# Mutating a nanobody against a fungal AMMECR1 domain protein

Our target was an AMMECR1 domain-containing protein from a fungus of uncertain classification, and the chain we used may be a single domain of it.

Here is the target sequence: MNLEDGLREYALTSALHDTRFSPISLKEVPSLTCTVSLLTDFEAAVSHLDWEIGKHGVWIEFRGKRGERRTATFLPQIASEQGWTKLETIDQLLRKGGYHDEPTQEMYGAIKLTRYQSKKAELTYSEYVAME

The site lay mostly on its strands and a loop, and the binder was a nanobody of 117 residues.

Here is the starting nanobody: QVQLVESGGGLVQSGDSLRLSCTASGRTSGIMSVGWYRQAPGKRRELVADINRFGRTDYADSVKGRFTISRDNTKDTVYLQMNSLKPEDTAVYYCNALVPPDSDQYWGKGTQVTVSS

Backbone model:
């Protein structure tokens, strides 16, 4: 029981619940990687285009046709991976949040946009063991 | 993760004022936006006002000029000042918090506001 403990048991517990492998005879434990993503640097944008593709995730709040509050977000990498412009990204966010009509300039002006960034940390099993 | 507790509801007469409070506890640093909703019997729940963590506010047309939403970040509390109350304002009022990125929503249990003529 000198597994390096604490947090690492989460990864093992999740894998063990699947029960696809022998709990102990396996060599795959050394091949595991834990990834943690944190969202940081939340900032109010002055417009629906006040953000940078490739740098910022985008969180929008807007009103649906009945006045209801709706939200949608894309993580920082999404627009660049899709090859979208800023405006295309906003249009996709509106669709993701349930707005399927052609957006007007009034709709664009009413969007409350918050931009943010993402930081990742990864740790392989061998890196974890080397820490102690 | 986030708990919301409303207070300040009650029975008042038309023209009176009330102030509702929504106090958040738990992991409150992730809250992006807080809104007040209301639901009258037989009606859909409607957004009355909201305020984001940057101070931007929005109001339903039916309450503009009468209601004011505000935030005290030192107390993790959002207020709804309701002036010139009308019988049509009678409803259960709910506080709601939004936490990005997955739009997780947290709801209070509600507080009754009853406005008699």

Residues are numbered sequentially along each chain, not by an antibody scheme. All structures and outcomes were computed, so each verdict describes a predicted interface that no experiment has checked.

Think of the site as having two characters. Target Leu39, Phe42, Trp59 and Tyr116 offered hydrophobic surface, while Glu61, Arg63, Arg69 and Lys112 offered charge. The starting binder met the hydrophobic part with Met32 in CDR1, Phe54 in CDR2, and Leu98, Pro100 and Pro101 in CDR3. It met the charges with hydrogen bonds from Ser33, Tyr37 and Asn96, and salt bridges from Asp50 and Asp58.

A script chose the mutations. Each mutant was built on, and compared with, the best design so far, which I'll call the parent sequence.

## R53Y

If tested, R53Y should come out behind the parent sequence. Binder Arg53, in CDR2, only grazed target Phe42, and tyrosine found no lasting contact at all. A nearby aromatic ring did not guarantee stacking, though so faint a contact hardly explained the loss. We kept arginine.

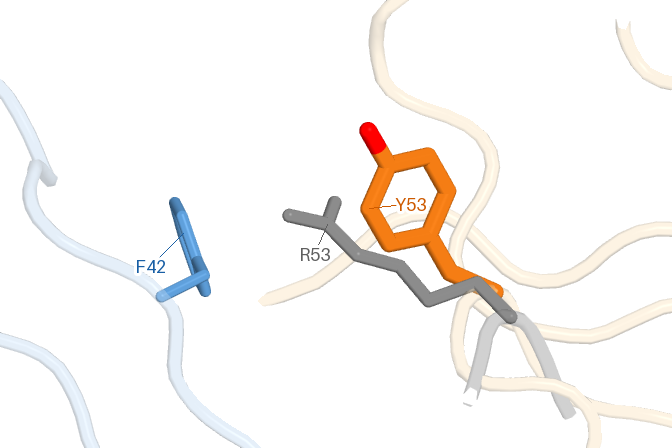
R53Y beside target Phe42, with the old side chain in gray, the new one in orange and the target in blue. In every panel, a dashed line is a polar contact in that particular model; the text follows the consensus of the predictions, so the two can differ.

## R53L

R53L, applied to this binder, yielded a much looser predicted binder. Where arginine had brushed target Phe42, we had nothing to compare, because the leucine mutant could not be placed reliably. The size of the drop went unexplained, and the parent sequence stood.

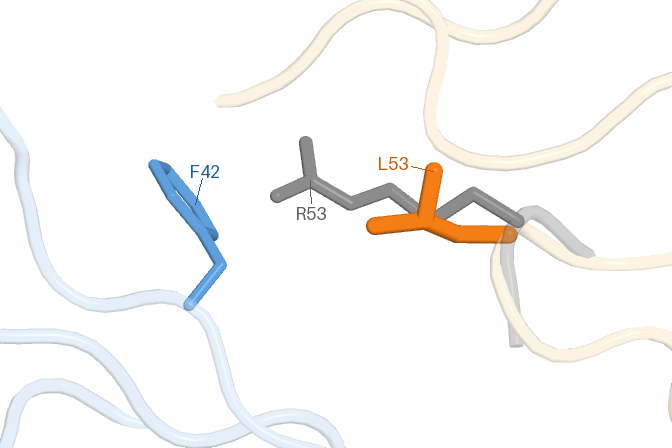
R53L laid onto the earlier design's pose, with target Phe42.

## L98K

Per the model, L98K probably impaired recognition of the target. Binder Leu98, in CDR3, had rested against target Trp59 and Arg69. Lysine kept those contacts and reached Thr71, but put a positive charge beside Arg69.

The backbone of binder Tyr59 gained a hydrogen bond to target Arg63, while binder Ser33, Tyr37 and Asp50 lost their links to target Glu61, Arg69 and Lys112, respectively. Repulsion plausibly unsettled that polar network, and we kept leucine.

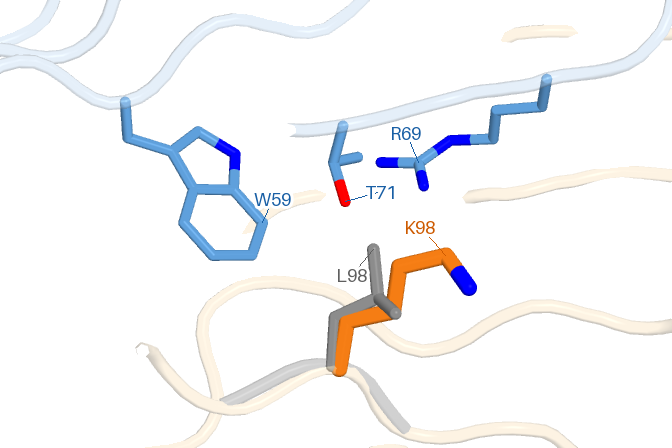
L98K with target Trp59, Arg69 and Thr71, the old binder laid onto the new pose.

## S33N

As for S33N, it was predicted to bind more loosely. Binder Ser33, in CDR1, had hydrogen-bonded to target Glu61 and Arg69, and asparagine held only Glu61.

The pose shifted, bringing binder Pro100 onto target Leu39 and binder Pro101 onto target Leu75. In exchange, binder Asn96 and Leu98 let go of target Arg69, and binder Asp50 lost target Lys112. The larger amide may not have fitted serine's space, so serine stayed.

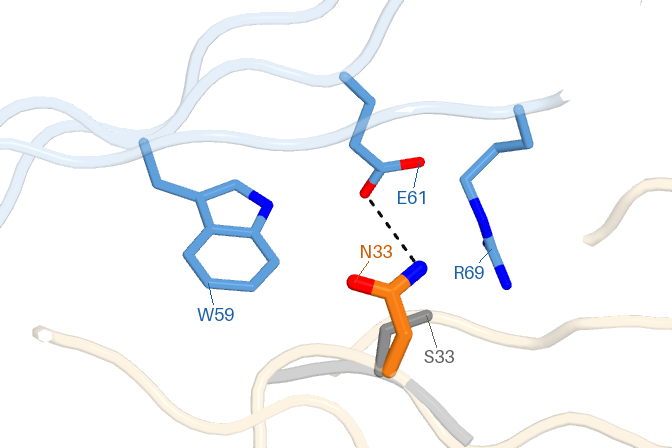
S33N with target Trp59, Glu61 and Arg69, the old binder laid onto the new pose.

## R53I

R53I was expected to render the binder less potent than the parent sequence. Arginine's light touch on target Phe42 disappeared, and isoleucine made no stable contact in its place. Tyrosine, leucine and isoleucine all removed a charge from this CDR2 position, which perhaps mattered in this background, but the contacts gave no clear reason. We set the mutant aside.

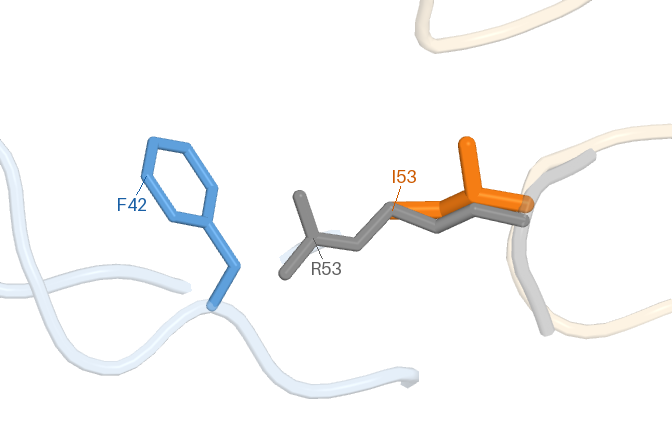
R53I beside target Phe42.

## V99T+P101F

Our model suggested that V99T+P101F enhanced recognition of the target. Both mutations sat in CDR3. Binder Val99 had lacked a stable partner, and threonine just reached target Trp59. Binder Pro101 had lain against target Leu39, whereas phenylalanine spread across Leu39, Thr73, Leu75 and Tyr116.

Elsewhere, binder Asp58 moved its salt bridge from target Arg63 to Lys112, which also came near the like charge of binder Arg56. Binder Leu98 picked up target Glu61, and binder Ser103 lost its hydrogen bond to target Thr71. A broad ring covering hydrophobic surface was an attractive explanation, but neither mutation was tried alone. This mutant became the parent sequence.

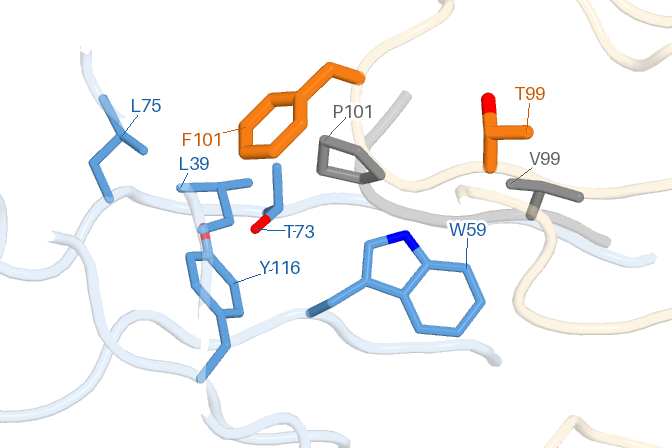
V99T+P101F with target Leu39, Trp59, Thr73, Leu75 and Tyr116.

## M32F+L98Y

Put to the test, M32F+L98Y should fall far behind the parent sequence. Binder Met32 had nestled against target Phe42, Trp59 and Thr114, and binder Leu98 against target Trp59, Glu61 and Arg69. With rings at both positions, no trustworthy complex emerged. Rigid bulk may have crowded Trp59, though we could not blame either mutation separately. Neither was kept.

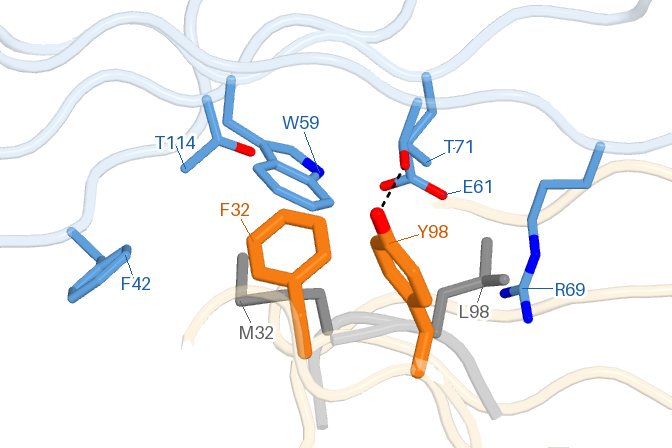
M32F+L98Y with target Phe42, Trp59, Glu61, Arg69, Thr71 and Thr114.

## R53I+D104E

Applied to the parent sequence, R53I+D104E yielded a tighter predicted binder. By now binder Arg53 lay against target Phe42, and isoleucine only skimmed it. In CDR3, neither Asp104 nor Glu104 held the target steadily. The gains came elsewhere: binder Tyr37 hydrogen-bonded to the backbone of target Arg69, and binder Leu98 reached target Thr71.

You'll remember that R53I alone had lost ground. Here both its companion and its background differed, so we could not assign the credit, and the benefit was presumably indirect. We carried both mutations forward.

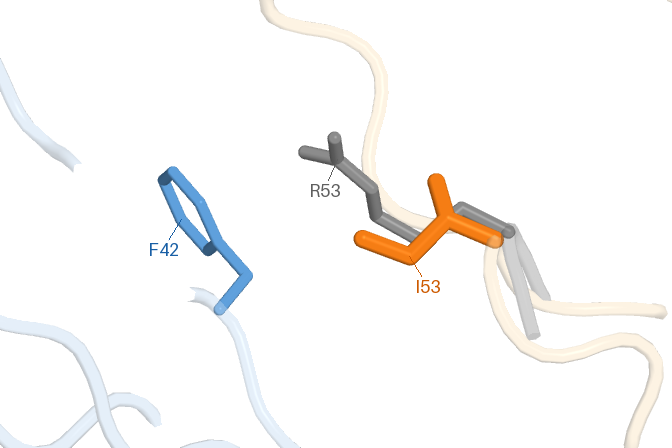
The R53I mutation of this pair, beside target Phe42.

## S103T

Per the model, S103T probably left recognition intact. Binder Ser103, in CDR3, no longer had a lasting target contact, and threonine made none either. The extra methyl group apparently had little to help or disturb, and we stayed with serine.

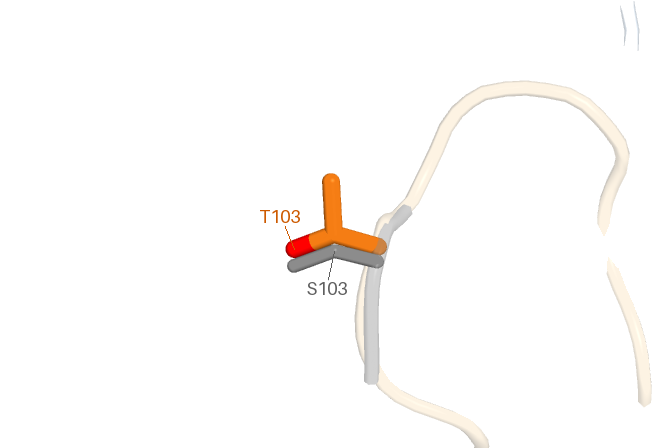
S103T, with no target residue near enough to draw.

## R56D+L98G

Turning to R56D+L98G, the prediction was far looser binding. Binder Arg56, in CDR2, had leaned on target Lys112 despite their like charges, so aspartate might seem a natural fit. But glycine removed the Leu98 side chain that had spanned target Trp59, Glu61, Arg69 and Thr71. That loss may have outweighed any electrostatic benefit, although without a dependable pose or separate mutants we could not tell. We dropped both.

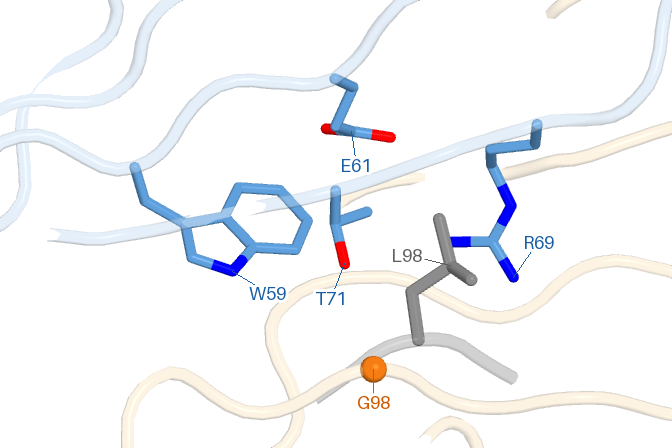
The L98G mutation of this pair, with target Trp59, Glu61, Arg69 and Thr71.

## M32W+I53V

M32W+I53V was expected to make the binder much less potent than the parent sequence. Tryptophan contacted the same target residues as methionine, namely Phe42, Trp59 and Thr114, while valine lost isoleucine's faint touch on Phe42.

Binder Ser33 gained a hydrogen bond to target Glu61, and binder Arg56 no longer held its charge near target Lys112. However, binder Leu98 came away from target Trp59 and Glu61. Perhaps the large indole displaced it, though valine's share remained unknown. The parent sequence stood.

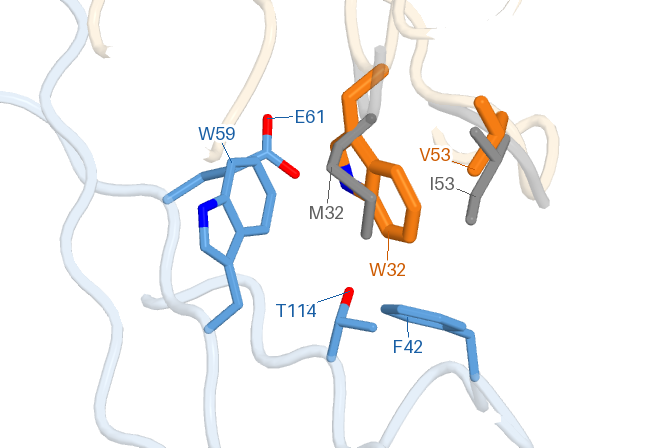
M32W+I53V with target Phe42, Trp59, Glu61 and Thr114.

## D50Q

Our model suggested that D50Q severely hindered recognition. Binder Asp50, in CDR2, had pressed against target Arg69 and formed salt bridges with it and Lys112, despite lying near the negative Glu61. With glutamine, longer and neutral, the binder found no convincing placement. I would infer that a short acid suited this mostly basic patch. Aspartate stayed.

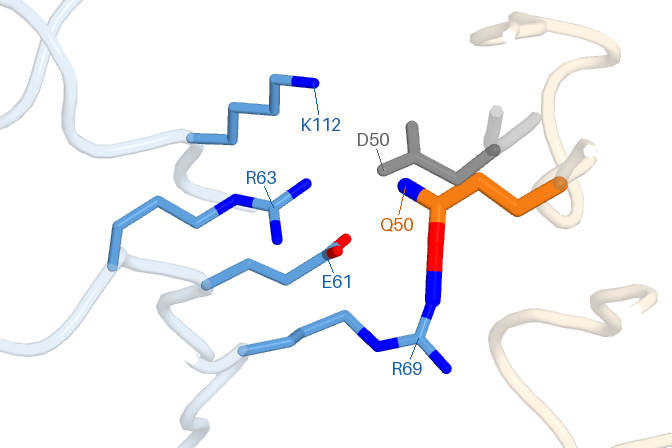
D50Q with target Glu61, Arg63, Arg69 and Lys112.

## P100L

If tested, P100L should come out ahead of the parent sequence. Binder Pro100, in CDR3, had by then only glancing contact with target Trp59 and Thr73. Leucine settled against target Phe42, Trp59 and Tyr116, and binder Ile53 closed onto Phe42 too.

Binder Tyr37 moved its hydrogen bond from the backbone of target Arg69 to the side chain, and binder Asp50 lost its packing and salt bridge with that arginine. Filling the aromatic patch seemed worth that price, and this became the parent sequence.

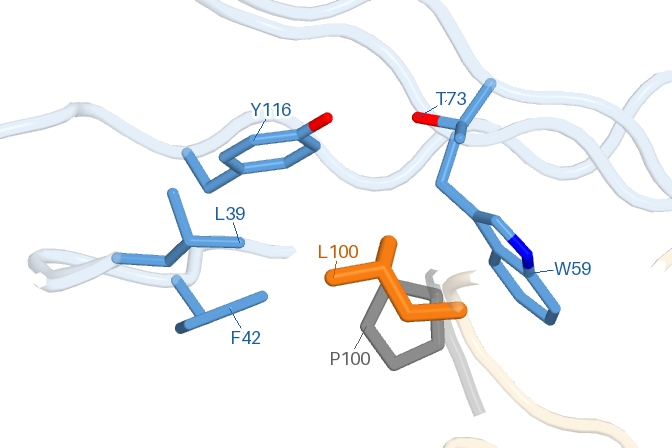
P100L with target Leu39, Phe42, Trp59, Thr73 and Tyr116.

## M32W+F54Y

M32W+F54Y, applied to this binder, yielded far looser modelled binding. Binder Met32 had fitted against target Phe42, Trp59 and Thr114, and binder Phe54 had covered target Phe42, Glu43, Ala44 and Thr114. The mutant gave no reliable structure to inspect. Crowding at position 32 was again a suspect, but so was tyrosine's added hydroxyl. We kept neither.

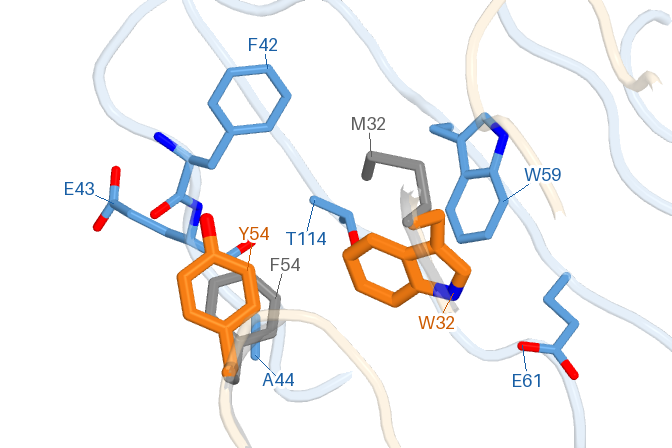
M32W+F54Y laid onto the earlier design's pose, with target Phe42, Glu43, Ala44, Trp59, Glu61 and Thr114.

## D58W+L100K

Per the model, D58W+L100K probably impaired recognition. In CDR2, tryptophan traded the salt bridge between binder Asp58 and target Lys112 for packing against target Arg63. In CDR3, lysine merely brushed target Leu39, Phe42, Trp59 and Thr73, where leucine had sat firmly on the aromatic patch.

Binder Asp50 regained its bridge to target Arg69 but neared the like-charged Glu61. Arg69 also gained a hydrogen bond from the backbone of binder Asn96 and lost that from Tyr37. Binder Ile53 and Leu98 lost their packing on target Phe42 and Trp59, respectively. Either the missing acid or a charge on hydrophobic surface could have been responsible, and both mutations were discarded.

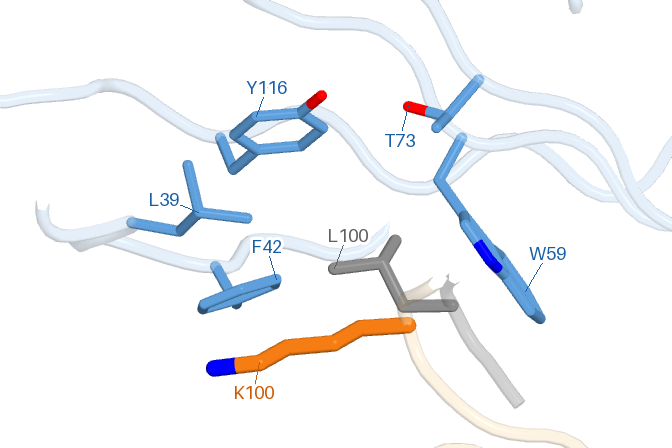
The L100K mutation of this pair, with target Leu39, Phe42, Trp59, Thr73 and Tyr116.

## What this target wants from a binder

The best design was R53I+V99T+P100L+P101F+D104E. Its predicted interface was confident, and it ranked far above the start.

Here is its sequence: QVQLVESGGGLVQSGDSLRLSCTASGRTSGIMSVGWYRQAPGKRRELVADINIFGRTDYADSVKGRFTISRDNTKDTVYLQMNSLKPEDTAVYYCNALTLFDSEQYWGKGTQVTVSS

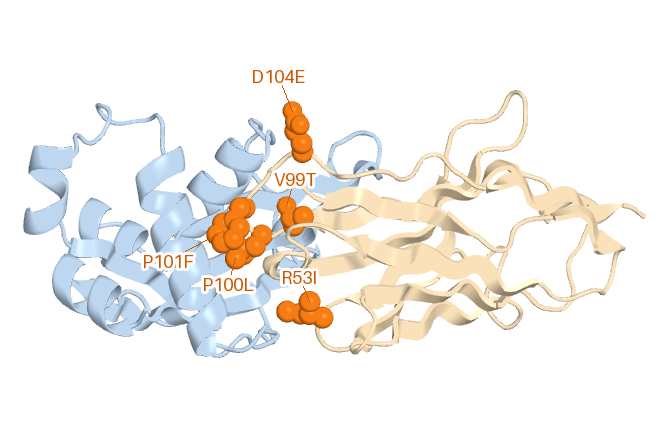
The whole final complex, with the target in pale blue, the binder in pale orange and the side chains that differ from the start as orange spheres.

So what should you take away? The predictions favored hydrophobic cover around target Phe42 and Trp59, supplied by binder Met32, Phe54, Leu98 and Leu100. Leucine at 100, which also reached target Tyr116, was the only gain isolated by a single mutation. Alongside them, binder Phe101 lay on target Leu39, the backbone of binder Thr99 hydrogen-bonded to target Trp59, and binder Ile53 met target Phe42, though its value seemed to depend on context.

Around target Arg69, they favored hydrogen-bonding partners: binder Ser33, Tyr37 and Asn96, with Gln105 reaching the arginine's backbone. They also favored keeping binder Asp58 opposite target Lys112, and aspartate over glutamine at 50, although that residue's salt bridges were absent from the final interface.

They disfavored lysine at binder position 98 and asparagine at 33. On the weaker evidence of paired mutations, they also disfavored aromatic rings at 32, glycine or tyrosine at 98, and lysine at 100. Overall, the predictions favored medium-sized nonpolar side chains around target Trp59, with the neighboring polar network largely preserved.